# Mutating an antibody Fv against a DUF4440 domain-containing protein

The target, a DUF4440 domain-containing protein from the Chryseobacterium group: MGSIKLLDAYLQDNDEKIVDILQPDVSFGHSNGWIQSFEDFKKDFSSKKVTYREIQQTELSEIKKYKNTVSIRRKIKVSGTYKNQDFEMKLALLEIWIRKNAVWKLWSRQSVEIKP

The starting Fv: VH: QITLKESGPTLVKPTQTLTLTCTFSGFSLSTPSLGASWIRQPPGKALEWLASIYALNTTRNNPSLKSRLTVTKDTSKNQVVLTMTNMDPVDTATYYCARLYVLSPFSSIMDIWGQGTLVTVSS VL: DIQMTQSPSSLSTSVGDRVTITCRASQDIDDDLAWYQQKPGKAPKLLIYAATTLQSGVASRFSGSGSGTDFTFTISSLQPEDVATYFCQQSILNKFTFGQGTKLEIK

Folding the sequences together gives this model.
């Protein structure tokens, strides 16, 4: 729960600490079918090709826990820039978090764009 | 060998709905990171992007035409279909489909194009 | 709404000459620019994407440069088979806008 807020905060602040809450084998699936690896994410994040101005959670519809695994379904409204162009979108998210050595880290995220 | 082929009517009357089909060969539309776009070129004019559809069926329409355009995909037939309503003589153009290759959440390229089909809109 | 303006609209030059075509975007598009070749009655062919990346199977005499708003397409030594119309395309945020094209001919 706190890790979700931390993830969104690190994205908004472009904070390099975000890597501390990601698994080395994390993947991000996007609406257009692109599967972004941990290395792809780090490159894009550090280069600021994408920046996030505001991330607002609009719905938290499901939390499931099994042993050291948590599955979360939530919706967010996000705005920011991609290569200096403004964007705004709504996303439905499925996130899988795993705990290892008492630390929760994001293992997988799938996003799907919701039409307004 | 990868090929794309547009098919559909070559003559449409004003106010009618145009339906064009793009059939893909040499790869599957179910492949992640691949999608399709429709583009048109009026005689002697620049190319104009119409609409795109991606692997997870997310679509993008040209805002100037968005209410007129519907794009759908049938992966079992390896086909993408464009529907464009309320045709007008200014819509006379060569219509192309193209394969999208996705590079990032916000970037893709049109790496392979079909030969195009001329659609004439007249009475 | 991003407009792409190409220059020149047509160009006539000799085999072996260096050809330069420019493309200007109305807004900063970073490197989200592609160059295409289209021969009469044929489908467009992708030559360059991401402003500078040569598409697989494309001859090394073709190159691109630039970022932001100003882009250049170059043919280092014109060959007879390069007679075509060339056009740029921006693709930022999955929206596509094309330049009007440059018709290239051999003297």
């Amino acid at each position: 729960m706190g890790s979700i807020k931390l993830l969104d905060a690190y994205l908004q602040d472009n904070d390099e600490k975000i890597v501390d809450i990601l698994q080395p084998d994390v993947s991000f699936g996007h609406s257009n079918g692109w599967i972004q690896s941990f290395e792809d994410f780090k490159k894009d994040f550090s280069s600021k090709k994408v920046t996030y101005r505001e991330i607002q959670q609009t719905e938290l519809s499901e939390i499931k826990k099994y042993k050291n695994t948590v599955s979360i379904r939530r919706k967010i409204k996000v705005s920011g820039t991609y290569k200096n162009q403004d964007f705004e979108m709504k996303l439905a998210l499925l996130e899988i978090w795993i705990r290892k050595n008492a630390v929760w880290k994001l293992w997988s995220r799938q996003s799907v764009e919701i039409k307004p | 060998q990868i090929t794309l082929k547009e098919s559909g009517p070559t003559l449409v009357k004003p106010t009618q709905t145009l339906t064009l089909t793009c059939t893909f060969s040499g790869f599957s539309l179910s492949t992640p990171s691949l999608g399709a776009s429709w583009i048109r070129q009026p005689p002697g004019k620049a190319l104009e992007w119409l609409a795109s559809i991606y692997a997870l069926n997310t679509t993008r329409n040209n805002p100037s035409l968005k209410s007129r355009l519907t794009v759908t995909k049938d992966t079992s037939k390896n086909q993408v279909v464009l529907t464009m309503t309320n045709m007008d003589p200014v819509d006379t153009a060569t219509y192309y489909c193209a394969r999208l290759y996705v590079l990032s959440p916000f970037s893709s390229i049109m790496d392979i194009w079909g030969q195009g089909t001329l659609v004439t809109v007249s009475s | 709404d991003i407009q792409m303006t190409q220059s020149p609209s047509s160009l006539s030059t000799s085999v072996g000459d260096r050809v330069t075509i420019t493309c200007r975007a109305s807004q900063d598009i970073d490197d989200d620019l592609a160059w295409y070749q289209q021969k009469p009655g044929k489908a467009p062919k992708l030559l360059i994407y991401a402003a500078t990346t040569l598409q697989s199977g494309v001859a090394s005499r073709f190159s691109g440069s630039g970022s932001g708003t100003d882009f250049t397409f170059t043919i280092s030594s014109l060959q007879p088979e390069d007679v075509a119309t060339y056009f740029c395309q921006q693709s930022i945020l999955n929206k596509f806008t094309f330049g009007q094209g440059t018709k290239l001919e051999i003297k």

Binder residues are marked HC for the heavy chain or LC for the light chain, and numbering runs sequentially along each chain shown. All structures and outcomes here are computed rather than measured, so real binding may differ.

## The site

The heavy chain meets the target's segment from His30 to Trp34, mainly through CDR-H2 and CDR-H3, and CDR-H2 also reaches target Glu113 and Lys115. HC Phe106 rests against a hydrophobic patch formed by target Val50, Tyr82, Phe87 and Met89. The light chain covers target Tyr82 to Gln85, where HC and LC contacts meet, and LC Asp30, Asp31 and Asp32 all form salt bridges with target Lys83.

Each mutant is made from, and compared with, the working design: the best so far, initially the starting Fv.

## HC Arg60Asn

The prediction places HC Arg60Asn level with the working design, so it is not kept. In CDR-H2, arginine forms a salt bridge with target Glu113, whereas the shorter, neutral asparagine only grazes target Lys115. Hydrogen bonds from HC Thr59 to target Lys115 and from LC Gln27 to target Gln85 also disappear. These polar contacts seem to add little, perhaps because water can replace them.

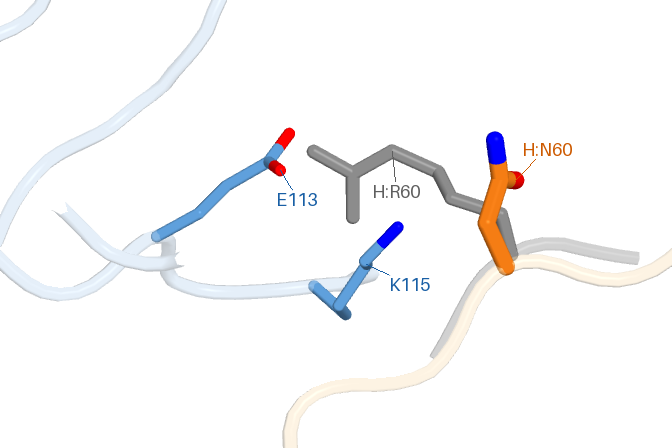
HC Arg60Asn, with the old side chain in gray, the new one in orange, and target Glu113 and Lys115 in blue. These views use one predicted model apiece and draw its polar contacts as dashes; only those that persist from model to model count as bonds in the text.

## HC Ala55Tyr

With HC Ala55Tyr, predicted affinity is preserved. This CDR-H2 alanine lightly touches target Asn32 and Gly33. Tyrosine packs against Gly33, but the neighboring HC Leu56 loses its own contact with that glycine, so the exchange may simply cancel out. Alanine stays.

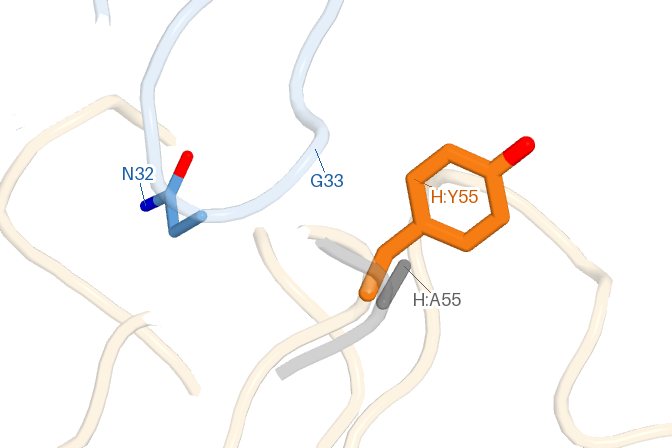
HC Ala55Tyr beside target Asn32 and Gly33.

## LC Ile92Tyr

LC Ile92Tyr is predicted to hinder binding severely and is discarded. The CDR-L3 isoleucine lies against target Tyr82, Lys83 and Gln85. The mutant cannot be placed reliably on the target, so its contacts are unknown. One possibility is that a long, rigid ring does not fit where the compact, branched side chain sits.

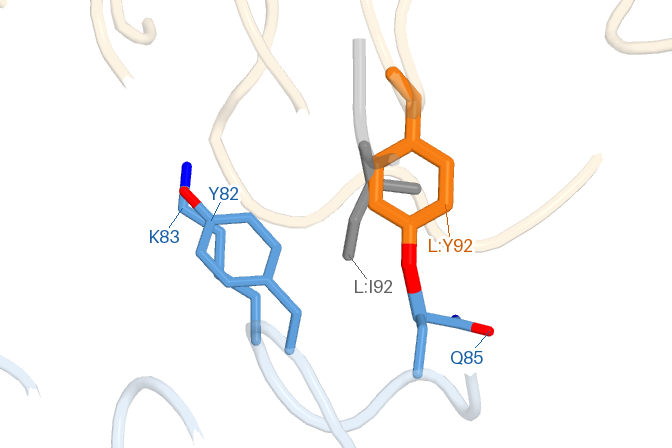
LC Ile92Tyr with target Tyr82, Lys83 and Gln85.

## HC Ser33Lys

The HC Ser33Lys mutant is expected to be about as good a binder as the working design. Serine, in CDR-H1, hydrogen-bonds to the backbone of target Gly33 through both its backbone and its side chain. Lysine instead rests on target Trp34, while HC Leu56 loses its packing against Gly33. Laying a long aliphatic chain on an aromatic ring may offset those losses. Serine is retained.

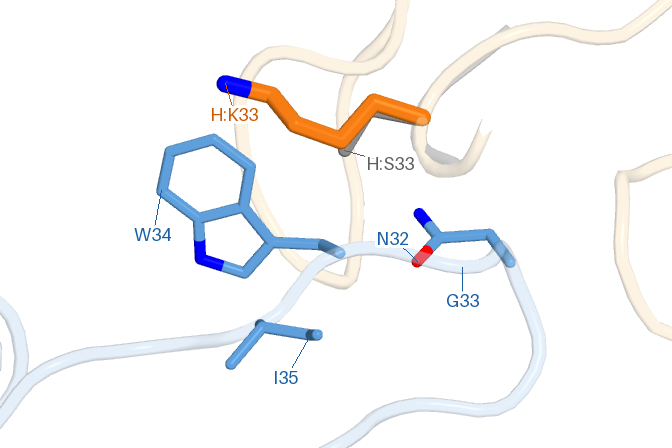
HC Ser33Lys near target Asn32, Gly33, Trp34 and Ile35.

## HC Arg60Lys

HC Arg60Lys ranks alongside the working design in predicted binding and is not adopted. Lysine keeps the positive charge and the salt bridge to target Glu113, although HC Ser104 loses its hydrogen bond to target Tyr82. Since asparagine is also tolerated here, neither arginine's shape nor its charge appears essential.

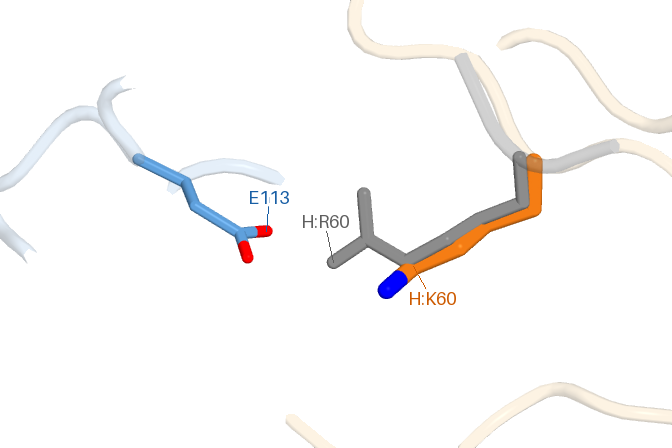
HC Arg60Lys and target Glu113.

## HC Phe106Trp

When HC Phe106Trp is introduced, modelled affinity holds steady. The larger ring in CDR-H3 still contacts target Val50, Tyr82 and Phe87, but no longer Met89, and the hydrogen bond from HC Ser104 to target Tyr82 is lost. The patch seems to accept either aromatic side chain without rewarding extra size, and phenylalanine remains.

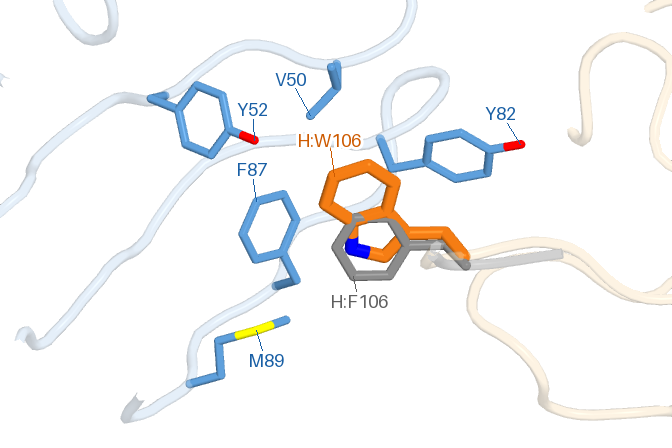
HC Phe106Trp among target Val50, Tyr52, Tyr82, Phe87 and Met89.

## HC Pro105Gln

For this binder, HC Pro105Gln helps predicted binding greatly, and it enters the working design. Like proline, glutamine at this CDR-H3 position packs against target His30 and Trp34 and makes a backbone hydrogen bond to target Asn32. Elsewhere, LC Ile92 loses its packing against target Lys83.

These contacts do not explain the gain. Replacing proline frees the backbone and supplies a longer, polar side chain, either of which might let the loop settle better.

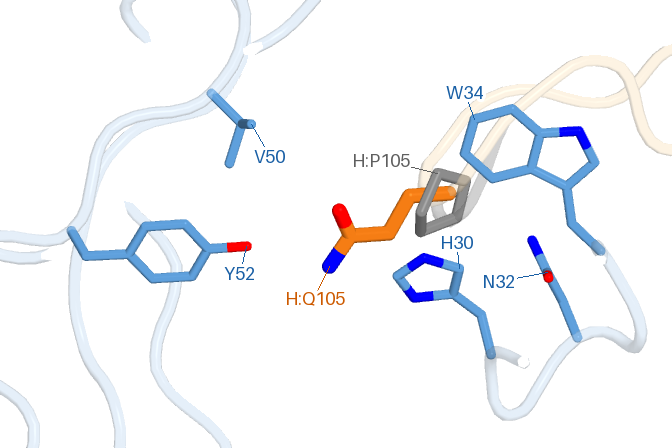
HC Pro105Gln with target His30, Asn32, Trp34, Val50 and Tyr52.

## HC Leu56Phe

The HC Leu56Phe mutant is predicted to be a better binder than the working design and replaces it. By this stage the CDR-H2 leucine packs only against target Ser31. Phenylalanine keeps that contact and extends to target Gln110 and Val112. Its broad, flat ring probably buries surface that leucine cannot reach, including the valine's nonpolar side chain.

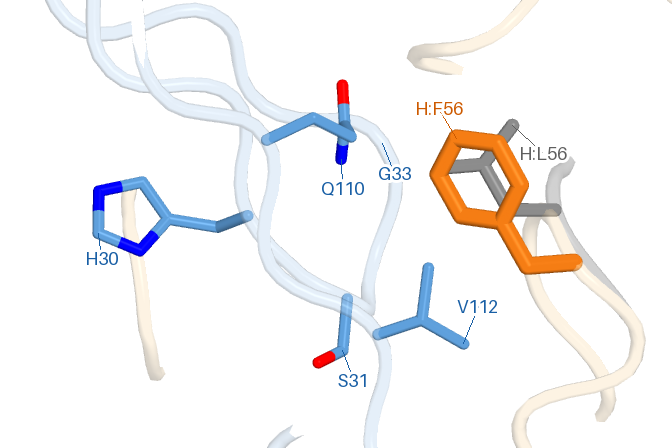
HC Leu56Phe beside target His30, Ser31, Gly33, Gln110 and Val112.

## HC Ser108Ala

Computed binding puts HC Ser108Ala on a par with the working design, which now carries HC Gln105 and HC Phe56. Neither serine nor alanine makes a persistent target contact from this CDR-H3 position, which may be why removing the hydroxyl matters little. The mutation is set aside.

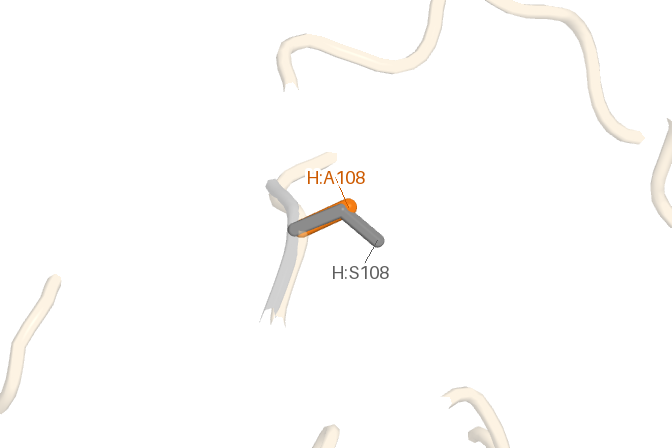
HC Ser108Ala, with no target residue close enough to be drawn.

## HC Phe56Asp

With HC Phe56Asp, predicted affinity falls sharply, so phenylalanine stays. Aspartate still touches target Ser31 but gives up Gln110 and Val112, and HC Thr58 loses its hydrogen bond to the Ser31 backbone. Besides the missing packing, there is probably a cost to drawing a charged group out of water without a compensating partner.

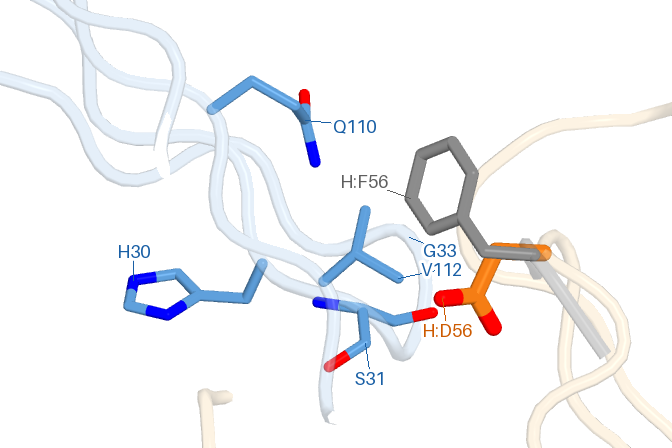
HC Phe56Asp near target His30, Ser31, Gly33, Gln110 and Val112.

## LC Asn94Glu

LC Asn94Glu is expected to help binding and is carried forward. The CDR-L3 asparagine only brushes target Asn32, whereas glutamate, longer by one methylene, hydrogen-bonds to it. HC Gln105 also gains a hydrogen bond to target Tyr52, while LC Ile92 stops packing against target Tyr82. The benefit plausibly comes from a good acceptor with enough reach, though the new heavy-chain bond may contribute too.

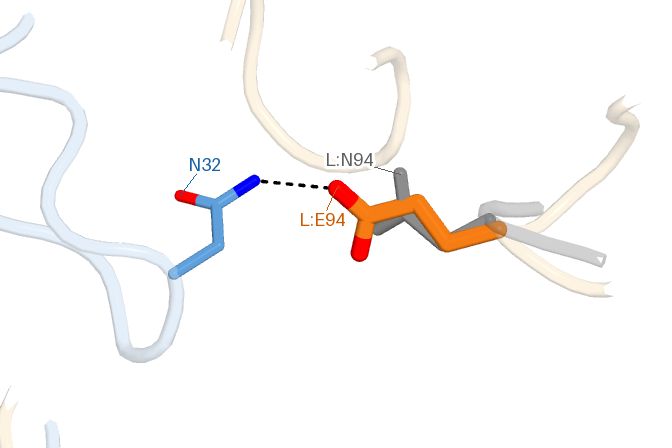
LC Asn94Glu and target Asn32.

## HC Ser107Thr

The HC Ser107Thr mutant is modelled as binding about as well as the working design. Serine, in CDR-H3, makes only glancing contact with target Asn32 and Tyr82, while threonine hydrogen-bonds to Tyr82. That bond may do no more than replace one to water, and the mutation is not kept.

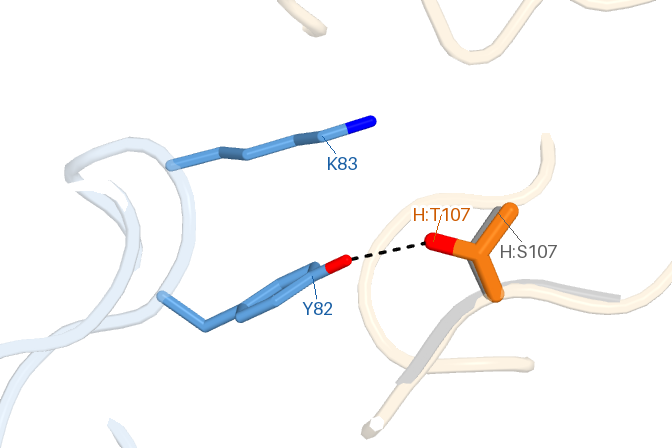
HC Ser107Thr beside target Tyr82 and Lys83.

## HC Phe56Gly

The prediction ranks HC Phe56Gly below the working design, and it is dropped. Without a side chain, the position loses its packing against target Ser31, Gln110 and Val112. The salt bridge from LC Asp30 to target Lys83 also goes. The setback is smaller than with aspartate, suggesting that losing the ring is costly and that a negative charge in its place adds a further penalty.

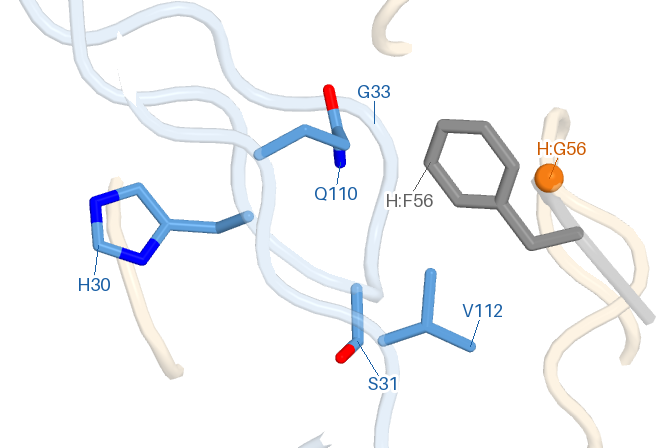
HC Phe56Gly with target His30, Ser31, Gly33, Gln110 and Val112.

## LC Asp32Leu

Where LC Asp32Leu is made, computed affinity is essentially unchanged. This CDR-L1 aspartate both packs against target Lys83 and pairs with its charge. Leucine keeps only the packing, and LC Ile92 loses its contact with the same lysine. The neighboring LC Asp30 and Asp31 may satisfy the charge while leucine suits the lysine's hydrocarbon stem. Aspartate remains.

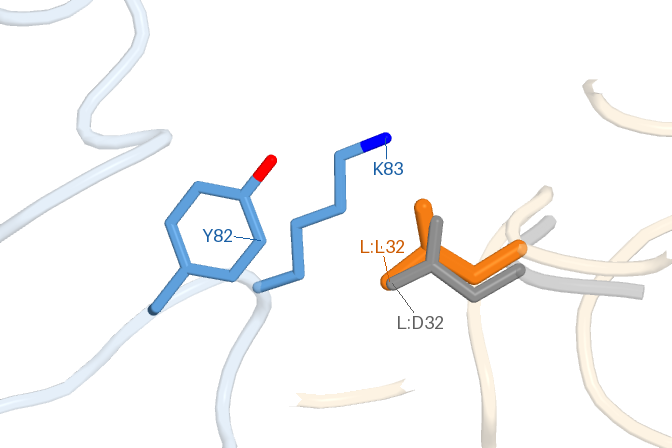
LC Asp32Leu near target Tyr82 and Lys83.

## LC Asp32Tyr

For this binder, LC Asp32Tyr hinders predicted binding and is rejected. Tyrosine packs against target Tyr82 and Lys83 and hydrogen-bonds to Tyr82, but the salt bridges to Lys83 from both this position and LC Asp31 are lost. Because leucine is tolerated, removing this position's charge is unlikely to be the whole cause. The bulky ring more probably disturbs the arrangement around the lysine.

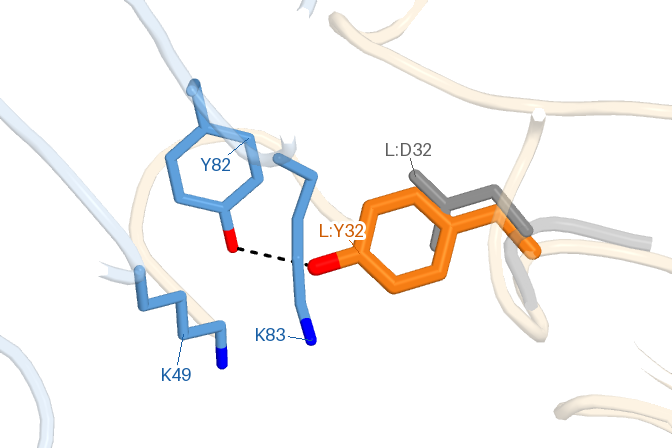
LC Asp32Tyr with target Lys49, Tyr82 and Lys83.

## HC Leu103Trp

The HC Leu103Trp mutant is predicted to match the working design as a binder and is not adopted. The CDR-H3 leucine skims target Trp34, and tryptophan is similarly marginal against Trp34 and Lys83. HC Ser107 gains a hydrogen bond to target Tyr82, while HC Ser104 loses packing against Trp34. The added bulk appears to find little surface to bury.

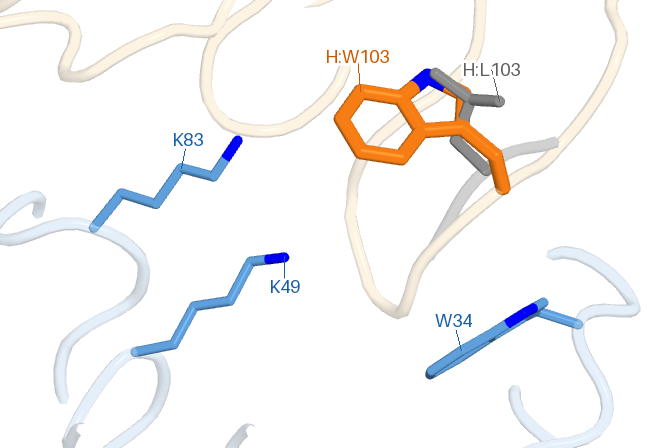
HC Leu103Trp near target Trp34, Lys49 and Lys83.

## The final design

The best design combines HC Pro105Gln, HC Leu56Phe and LC Asn94Glu: VH: QITLKESGPTLVKPTQTLTLTCTFSGFSLSTPSLGASWIRQPPGKALEWLASIYAFNTTRNNPSLKSRLTVTKDTSKNQVVLTMTNMDPVDTATYYCARLYVLSQFSSIMDIWGQGTLVTVSS VL: DIQMTQSPSSLSTSVGDRVTITCRASQDIDDDLAWYQQKPGKAPKLLIYAATTLQSGVASRFSGSGSGTDFTFTISSLQPEDVATYFCQQSILEKFTFGQGTKLEIK

It is predicted to bind far better than the starting Fv, and its interface is modelled with confidence.

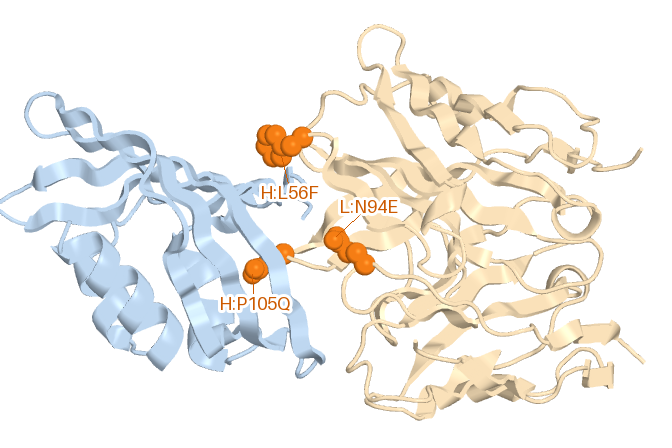
The final complex, with the target in pale blue, the binder in pale orange, and the side chains from HC Leu56Phe, HC Pro105Gln and LC Asn94Glu as orange spheres.

## What this target wants from a binder

Around target His30 to Trp34, the predictions favor close packing combined with well-placed polar groups. Glutamine is strongly preferred to proline at HC 105, where it lies against target His30 and Trp34 and, in the final design, bonds to target Tyr52. Glutamate is preferred to asparagine at LC 94, where it joins HC Tyr54, Val102, Ser104 and Gln105 around target Asn32.

At HC 56, they favor an aromatic ring spanning target Ser31, Gln110 and Val112. Phenylalanine outperforms leucine, while glycine and especially aspartate are best avoided. At HC 106, either phenylalanine or tryptophan suits the patch around target Tyr82 and Phe87.

Near target Lys83, the predictions favor keeping isoleucine at LC 92 and an acidic cluster in CDR-L1, although LC 32 also accepts leucine. Tyrosine is disfavored at LC 32 and strongly so at LC 92.

The salt bridge from HC 60 appears dispensable, and the changes tried at HC 33, 55, 103, 107 and 108 bring no predicted gain, even where they add a contact.